# An antibody Fv against a Spiruromorpha nuclear receptor domain-containing protein

Our target is a nuclear receptor domain-containing protein from Spiruromorpha: MDNSISPNGTTSATTSPNDTTDFCVVCGDKAIGKHYGAVACNGCKGFFRRSKFYFSVWQNLQYTCRFSKQCNIDKDHRNACRYCRFQKCLADGMKPEG

Our starting Fv, numbered sequentially along each chain (H: heavy, L: light; target residues take no prefix): VH: QVKLVESGGGVVQPGRSLRLSCEASGFTDEDSITHWVRQAPGKGLEWVAVILDEEDEEYYADSVKGRFTISRDNSKNTVFMQMDSLRAEDTAVYYCHRLEEEHGKIEYYWGQGTLVTVSS VL: DIQMTQSPSTLSASVGDRVTITCRASQSIKTNVAWYQQKAGKAPKLLIYKASNLQSGVPSRFSGSGSETDFTLTISSLQPDDVATYYCQQSYYIHYTFGQGTKVEIK

Co-folded model of the target and the binder:
Amino acid sequence: MDNSISPNGTTSATTSPNDTTDFCVVCGDKAIGKHYGAVACNGCKGFFRRSKFYFSVWQNLQYTCRFSKQCNIDKDHRNACRYCRFQKCLADGMKPEG
Amino acid sequence: QVKLVESGGGVVQPGRSLRLSCEASGFTDEDSITHWVRQAPGKGLEWVAVILDEEDEEYYADSVKGRFTISRDNSKNTVFMQMDSLRAEDTAVYYCHRLEEEHGKIEYYWGQGTLVTVSS
Amino acid sequence: DIQMTQSPSTLSASVGDRVTITCRASQSIKTNVAWYQQKAGKAPKLLIYKASNLQSGVPSRFSGSGSETDFTLTISSLQPDDVATYYCQQSYYIHYTFGQGTKVEIK
Repeated sequence: MDNSISPNGTTSATTSPNDTTDFCVVCGDKAIGKHYGAVACNGCKGFFRRSKFYFSVWQNLQYTCRFSKQCNIDKDHRNACRYCRFQKCLADGMKPEG
Repeated sequence: QVKLVESGGGVVQPGRSLRLSCEASGFTDEDSITHWVRQAPGKGLEWVAVILDEEDEEYYADSVKGRFTISRDNSKNTVFMQMDSLRAEDTAVYYCHRLEEEHGKIEYYWGQGTLVTVSS
Repeated sequence: DIQMTQSPSTLSASVGDRVTITCRASQSIKTNVAWYQQKAGKAPKLLIYKASNLQSGVPSRFSGSGSETDFTLTISSLQPDDVATYYCQQSYYIHYTFGQGTKVEIK
């Protein structure tokens, strides 16, 4: 899979180290801290934990994308595609072993 | 105190419908997976359906696919199973069965069951 | 689908006997087997998960073993409270399948 497409690489570079407000690296919602190795909101923390649990229980479970595997994952649309949300969690540094 | 209670069973004629409910108390809803498992009188256990989370990802046994629909209402902490086009072969005690993840450990829970009888 | 073939269908033994129930999967499922005990008129009770892990609150006379296709539930010393039907279940796929059951009786 081509992973050269960044969700918003240049925009994330404008978030300076002096900003004390943390935002979820996955969806941009307000973050609650660092979880599974990445700064994440409660929604994406929970989603990643549930996904990890499902995959640990069953060998045949997979998320699928009904589109082109490039769904927009932001605060308002993150629930539209489980596949893309999970892929973005991984791409943005969340790790299953936390 | 963690508890699952099934309801909605009864006696119906073939071709009719029933809606089963599985109400949970004492659970954290976010972490649970809910299955329906049935047992015909004097027979073994048969898996029927599962629903995973609030996005309603669902899977069904071939014997019920197209006739049964599992769904969830998290505001009521309740999982439903709509059973349409019932057949005599669907006569069984229906159990809801829930898996929960708590601190990396999987916990297994079963309700007491609700009886569905499909007969003329 | 994964078929789980359980044997024997019925088993009659004396109090204190070692009891062995076997379950064979139609394909490799690694260690993804659960064992349940069901007493008449009651819901199933989980005994063993992931082939060999004893569920909390289950007496230590119960044990499980096996991997891939061949699995065993053992009761080291049968007690009257163990009269029940026992089921194996594959947990490898989300669409579970159960063995046909083994009814255990006291002579």

Every structure and binding effect here is a computed estimate, presumably sensible but never measured.

## H:Leu52Phe + L:Ile94Val

Our first step scores level with the starting design, which remains the template. In CDR-H2, H:Leu52 rests against the target's Tyr54 and Trp58; phenylalanine keeps both and reaches Leu61. In CDR-L3, the smaller valine still touches Trp58. Both changes preserve hydrophobic contact, which may explain the tie.

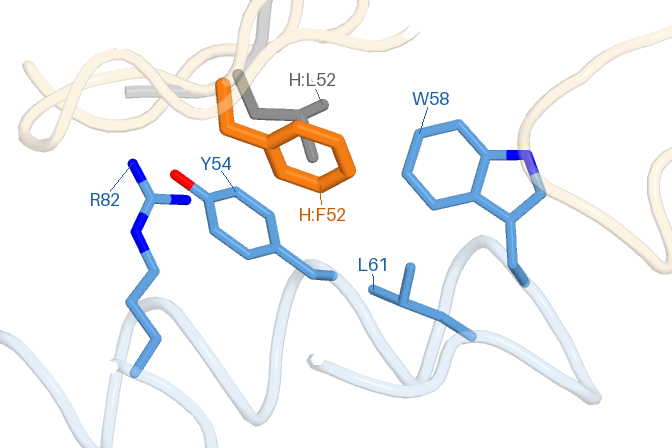
H:Leu52Phe beside Tyr54, Trp58, Leu61 and Arg82, with the old side chain gray, the new orange and the target blue. Here and below, any dashes link polar atoms that lie close in one sampled model; the text counts only contacts that most of the models share.

## H:Asp31Arg + H:Glu55Thr + H:Glu57Trp

The modelled interface holds steady, so we keep the template. In CDR-H1, arginine replaces a salt bridge to Arg49 with like charges side by side, though it lies against Phe53. H:Thr55 loses only a marginal contact. H:Trp57 trades a salt bridge with Arg82 for packing against Tyr54, Leu61, Tyr63 and Arg82, perhaps offsetting the poorer electrostatics.

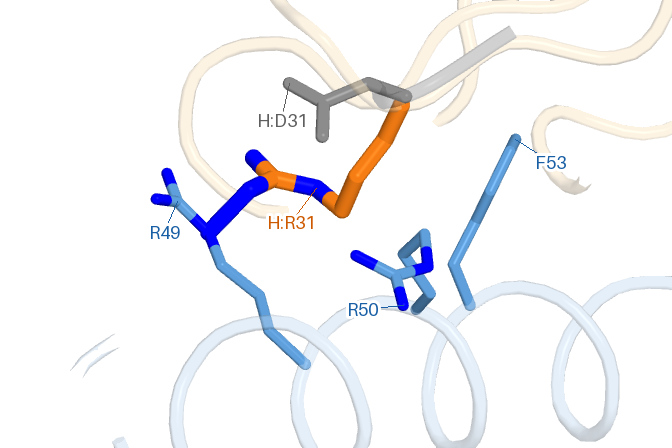
H:Asp31Arg with Arg49, Arg50 and Phe53.

## H:Ile33Phe + H:Asp53Ser + H:Tyr59Phe

This variant underperforms in silico, with no reliable placement on the target. H:Asp53 and H:Tyr59 made little contact, but H:Ile33 nestles among Phe53, Tyr54 and Trp58, where another ring may be too bulky.

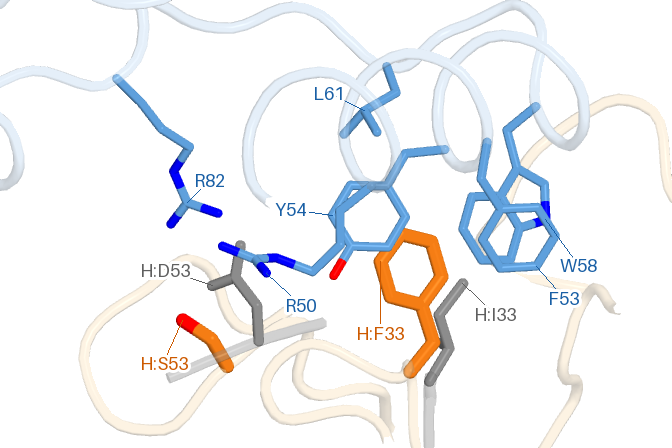
H:Ile33Phe and H:Asp53Ser, overlaid on the earlier pose, near Phe53, Tyr54 and Trp58.

## H:Asp31Glu + H:Leu99Trp

Here the design scores below the template, and its docking is uncertain. Glutamate retains the charge that pairs with Arg49, so suspicion falls on the large tryptophan in CDR-H3, where leucine had no consistent target contact.

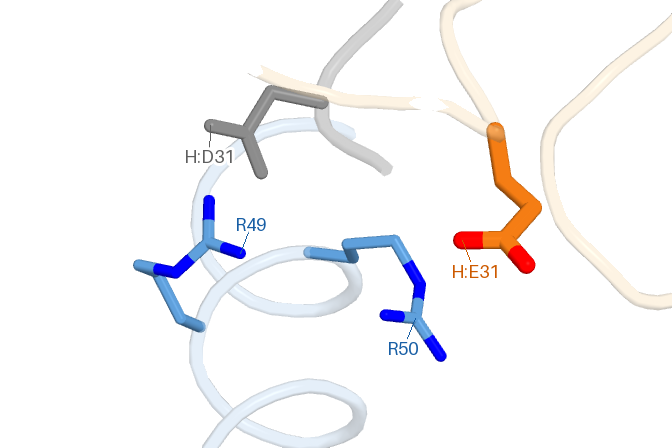
H:Asp31Glu, overlaid on the earlier pose, with Arg49 and Arg50.

## H:Leu52Thr + L:Tyr92Arg

The modelled interface deteriorates, leaving no dependable pose. Threonine offers Tyr54 and Trp58 less hydrophobic surface, while arginine replaces the CDR-L3 ring that lay against Gln59. Either could be responsible.

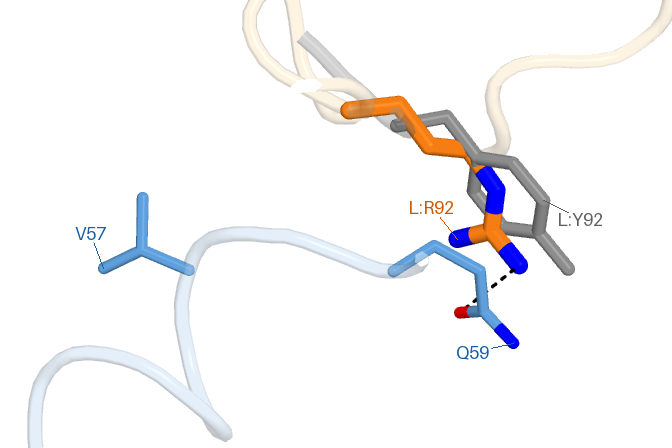
L:Tyr92Arg with Val57 and Gln59.

## H:Asp31Glu + H:Glu57Leu

This pair outperforms the template in silico and replaces it. H:Glu31 keeps the Arg49 salt bridge and also lies along Arg50 and Phe53. H:Leu57 gives up its salt bridge and leans on Arg82, whose long aliphatic stem can suit a nonpolar neighbour. Elsewhere, H:Glu54 meets Phe47, and hydrogen bonds link L:Lys50 to Ser56 and L:Tyr92 to Asn60.

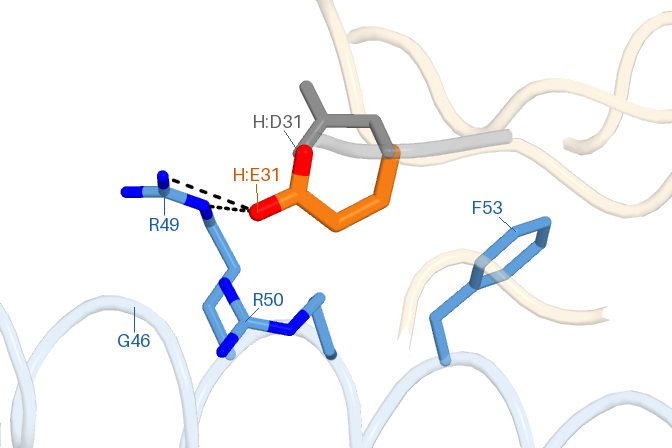
H:Asp31Glu with Gly46, Arg49, Arg50 and Phe53.

## L:Tyr92Trp + L:Ile94Phe

With these larger rings, the design scores below the new template. L:Trp92 touches Gln59 and Asn60 but lacks tyrosine's backbone hydrogen bond to Asn60. L:Phe94 meets Trp58 and Leu61, as isoleucine did. H:Glu54 slips off Arg50 and H:Leu99 off Val57, suggesting that the bulk shifts the fit.

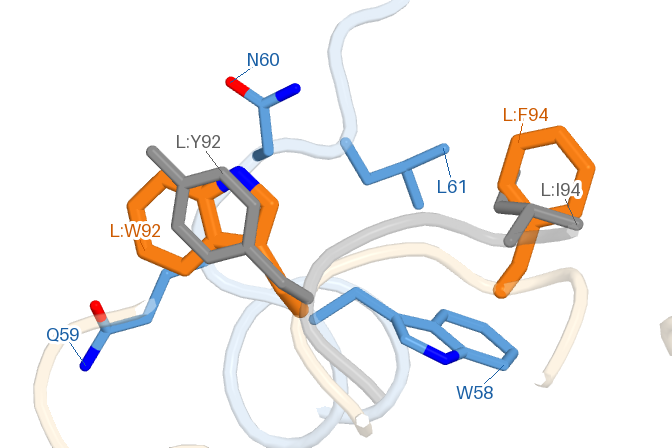
L:Tyr92Trp and L:Ile94Phe with Trp58, Gln59, Asn60 and Leu61.

## H:Glu31Asp + L:Tyr93Asn + L:Ile94Pro

The modelled interface improves, and we carry all three changes forward. The restored H:Asp31 keeps glutamate's contacts, L:Asn93 still touches Asn60, and L:Pro94 still meets Trp58 and Leu61. What is new lies nearby: L:Tyr92 pairs backbone to backbone with Asn60 and rests on Gln59, which also hydrogen-bonds to L:Asn32. Proline may hold CDR-L3 in a suitable shape, though this step cannot isolate that.

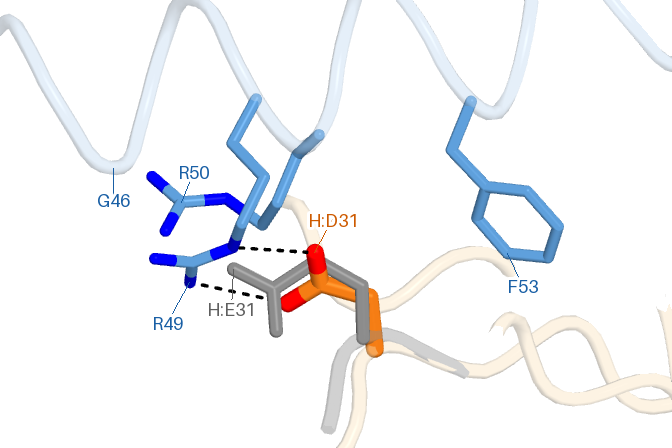
H:Glu31Asp with Gly46, Arg49, Arg50 and Phe53.

## H:His35Lys + H:Leu99Met

This design scores far below the template. Methionine keeps leucine's contact with Val57, while lysine loses histidine's faint touch on Trp58. H:Glu54 leaves Tyr54, although H:Glu55 gains salt bridges to Arg50 and Arg82. The contacts hardly explain such a drop; a poorly accommodated lysine charge is one possibility.

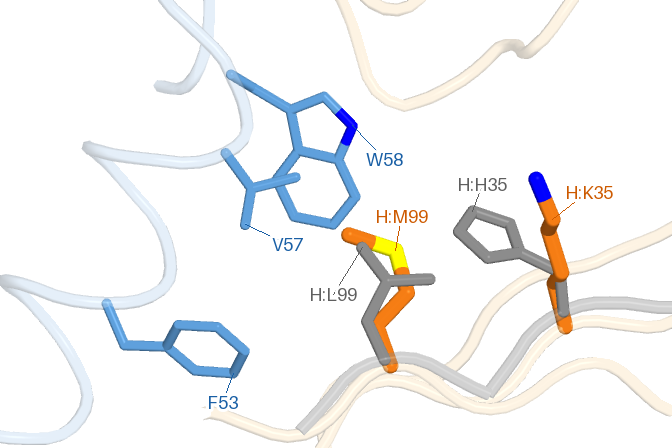
H:Leu99Met and H:His35Lys with Phe53, Val57 and Trp58.

## H:Leu52His + H:Asp56Glu + L:Tyr92Trp

The modelled interface deteriorates sharply, and no trustworthy pose emerges. H:Asp56 only grazed Arg82, so the likelier causes are a polar histidine beside Tyr54 and Trp58, or tryptophan disturbing the backbone pairing with Gln59 and Asn60.

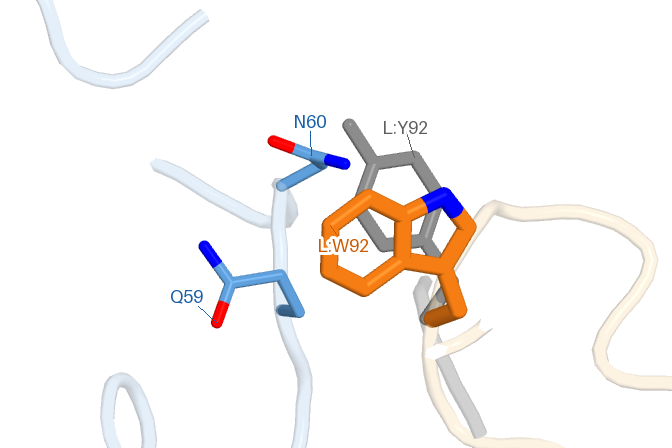
L:Tyr92Trp with Gln59 and Asn60.

## H:Leu99His + H:Ile106Arg

These CDR-H3 changes underperform in silico. Histidine still touches Val57, but arginine abandons isoleucine's contact with Phe53 and merely brushes Ser56. H:Asp56 gains a salt bridge to Arg82, while H:Glu55 loses its hydrogen bond there and H:Glu54 leaves Tyr54. Losing nonpolar cover on Phe53 plausibly contributes.

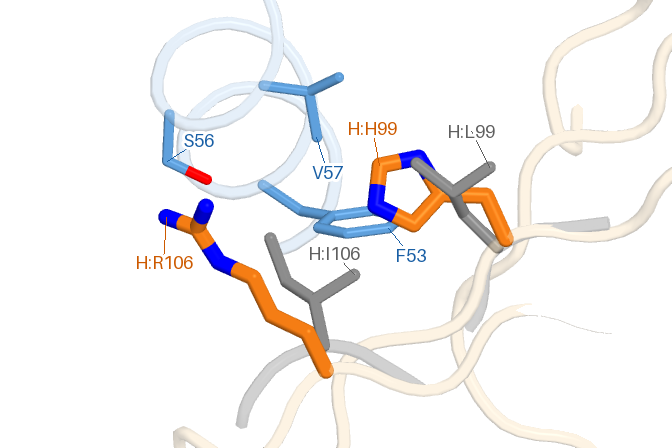
H:Ile106Arg and H:Leu99His with Phe53, Ser56 and Val57.

## H:Glu55Tyr + H:Leu57Pro + H:Ile106Tyr

We land far below the template, without a credible docking. H:Glu55 and H:Leu57 both engaged Arg82, and proline may distort their loop. Tyrosine may also be too large for isoleucine's place against Phe53.

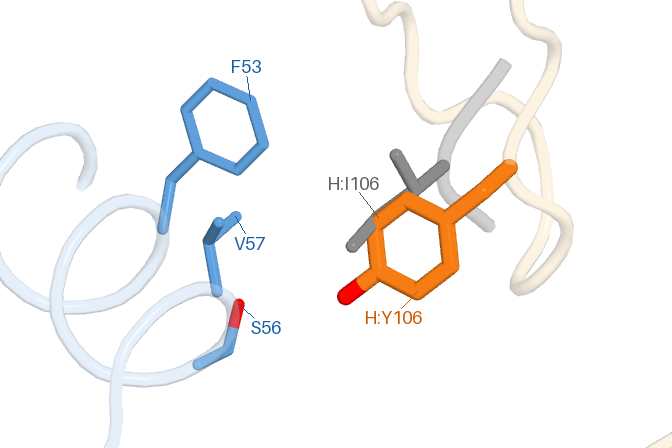
H:Ile106Tyr, overlaid on the earlier pose, with Phe53, Ser56 and Val57.

## H:Leu57Met + L:Tyr96Glu

This variant scores above the template and takes its place. The longer, flexible methionine keeps Arg82 and reaches Tyr63. In CDR-L3, glutamate both touches and hydrogen-bonds to Trp58, as tyrosine did; a carboxylate is a natural partner for an indole NH. L:Asn93 adds a backbone hydrogen bond to Trp58. Either change could carry the gain.

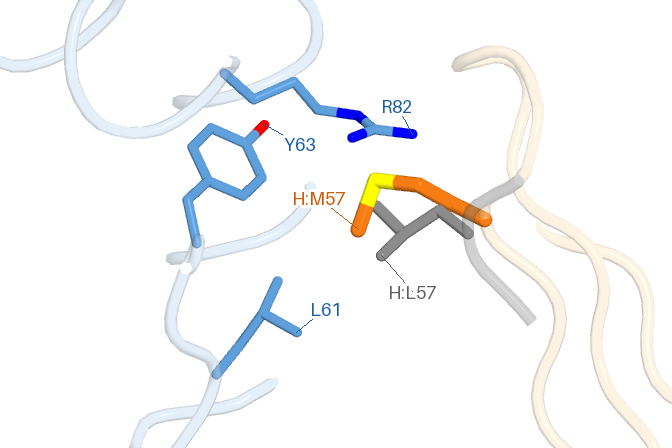
H:Leu57Met with Leu61, Tyr63 and Arg82.

## H:Leu52Asp + L:Asn93Ser

Now the modelled interface deteriorates badly. Aspartate hydrogen-bonds to Tyr54 but lets go of Trp58. Serine loses the backbone hydrogen bond to Trp58 and scarcely reaches Asn60. H:Met57 gains Tyr54 and Leu61, yet H:Glu54 loses Phe47 and its Arg50 salt bridge. Loosening both chains' hold on Trp58 is probably costly.

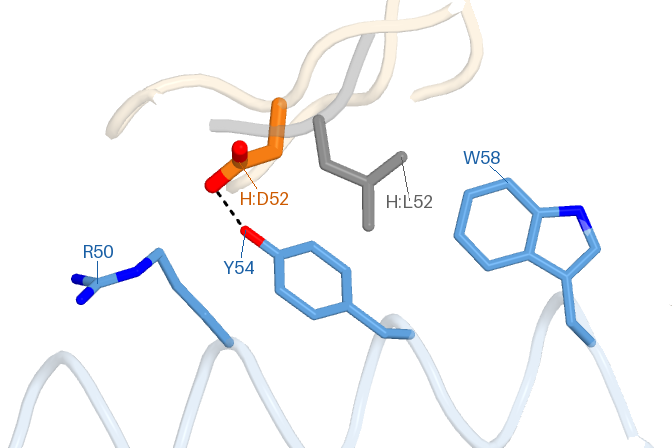
H:Leu52Asp with Arg50, Tyr54 and Trp58.

## H:Asp53Leu + L:Lys30Tyr

The result is a tie in silico, and the template stays. Leucine keeps the backbone hydrogen bond to Tyr54, which needs no particular side chain, and adds contact with Arg50. In CDR-L1, tyrosine settles against Gln59, which lysine only skimmed. H:Glu54 loses Phe47, perhaps cancelling these gains.

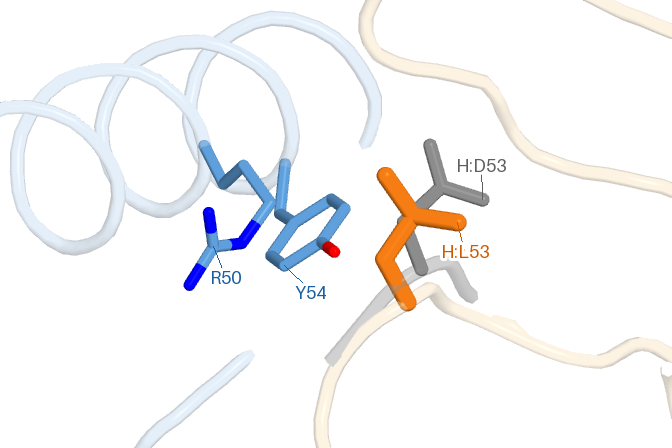
H:Asp53Leu with Arg50 and Tyr54.

## H:Asp31Gln + H:Leu52Ile + L:Tyr92Val

This combination underperforms by a wide margin in silico. Neutral glutamine loses Arg49 and Phe53, keeping only Arg50. Isoleucine retains Tyr54 and Trp58, but nearby H:Glu54 loses Phe47, its Arg50 salt bridge and its hydrogen bond to Tyr54. Valine preserves the backbone pairing but no longer covers Gln59. These losses probably add up.

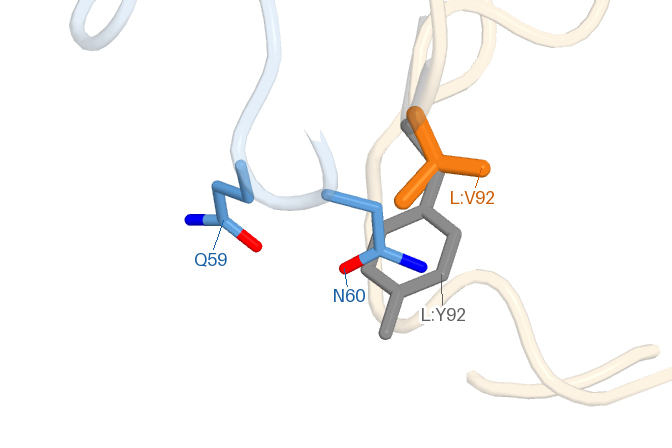
L:Tyr92Val with Gln59 and Asn60.

## H:Ile33Asp + L:Lys30Arg + L:Glu96Phe

The design scores well below the template and finds no convincing pose. Aspartate puts a charge where isoleucine met Phe53, Tyr54, Val57 and Trp58, and phenylalanine cannot make glutamate's hydrogen bond to Trp58. The conservative change at L:Lys30, on the fringe, seems less likely to matter.

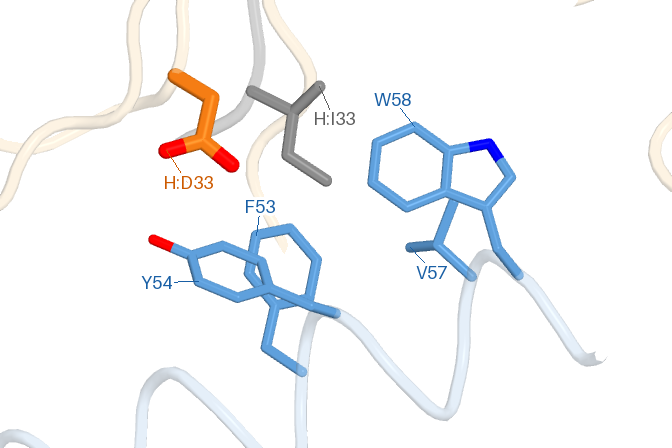
H:Ile33Asp, overlaid on the earlier pose, with Phe53, Tyr54, Val57 and Trp58.

## What the target wants

Our best design carries H:Glu57Met + L:Tyr93Asn + L:Ile94Pro + L:Tyr96Glu. It scores far above the start, with a confidently predicted interface.

Its sequence is: VH: QVKLVESGGGVVQPGRSLRLSCEASGFTDEDSITHWVRQAPGKGLEWVAVILDEEDMEYYADSVKGRFTISRDNSKNTVFMQMDSLRAEDTAVYYCHRLEEEHGKIEYYWGQGTLVTVSS VL: DIQMTQSPSTLSASVGDRVTITCRASQSIKTNVAWYQQKAGKAPKLLIYKASNLQSGVPSRFSGSGSETDFTLTISSLQPDDVATYYCQQSYNPHETFGQGTKVEIK

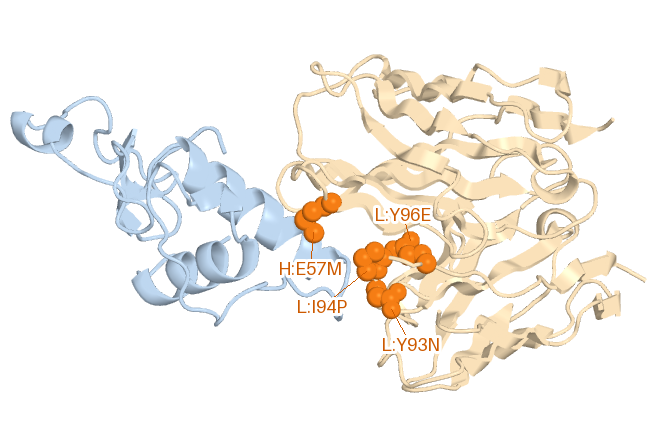
The final complex, with the target pale blue, the binder pale orange and side chains that differ from the start as orange spheres.

Every step bundled changes, so individual preferences remain inferences. The predictions favor nonpolar cover over Phe53, Tyr54, Val57 and Trp58, supplied by H:Ile33, H:Val50, H:Leu52, H:Leu99 and H:Ile106. Phenylalanine appears tolerated in place of H:Leu52, but variants with polar or charged residues there fare worse, as do all that replace H:Ile33, H:Leu99 or H:Ile106.

Around that core, the predictions favor acids at H:Asp31 and H:Glu54, facing Arg49 and Arg50, although an arginine replacing H:Asp31 ties in one combination. Beside Arg82 and Tyr63, they favor a flexible nonpolar residue such as H:Met57. Along the loop from Trp58 to Leu61, they favor L:Tyr92 with its backbone pairing, compact L:Asn93 and L:Pro94, and a hydrogen-bonding partner for Trp58 such as L:Glu96.

They disfavor replacing L:Tyr92, crowding CDR-L3 with larger rings, and giving up contact with the aromatic core, even where a new salt bridge appears at its edge.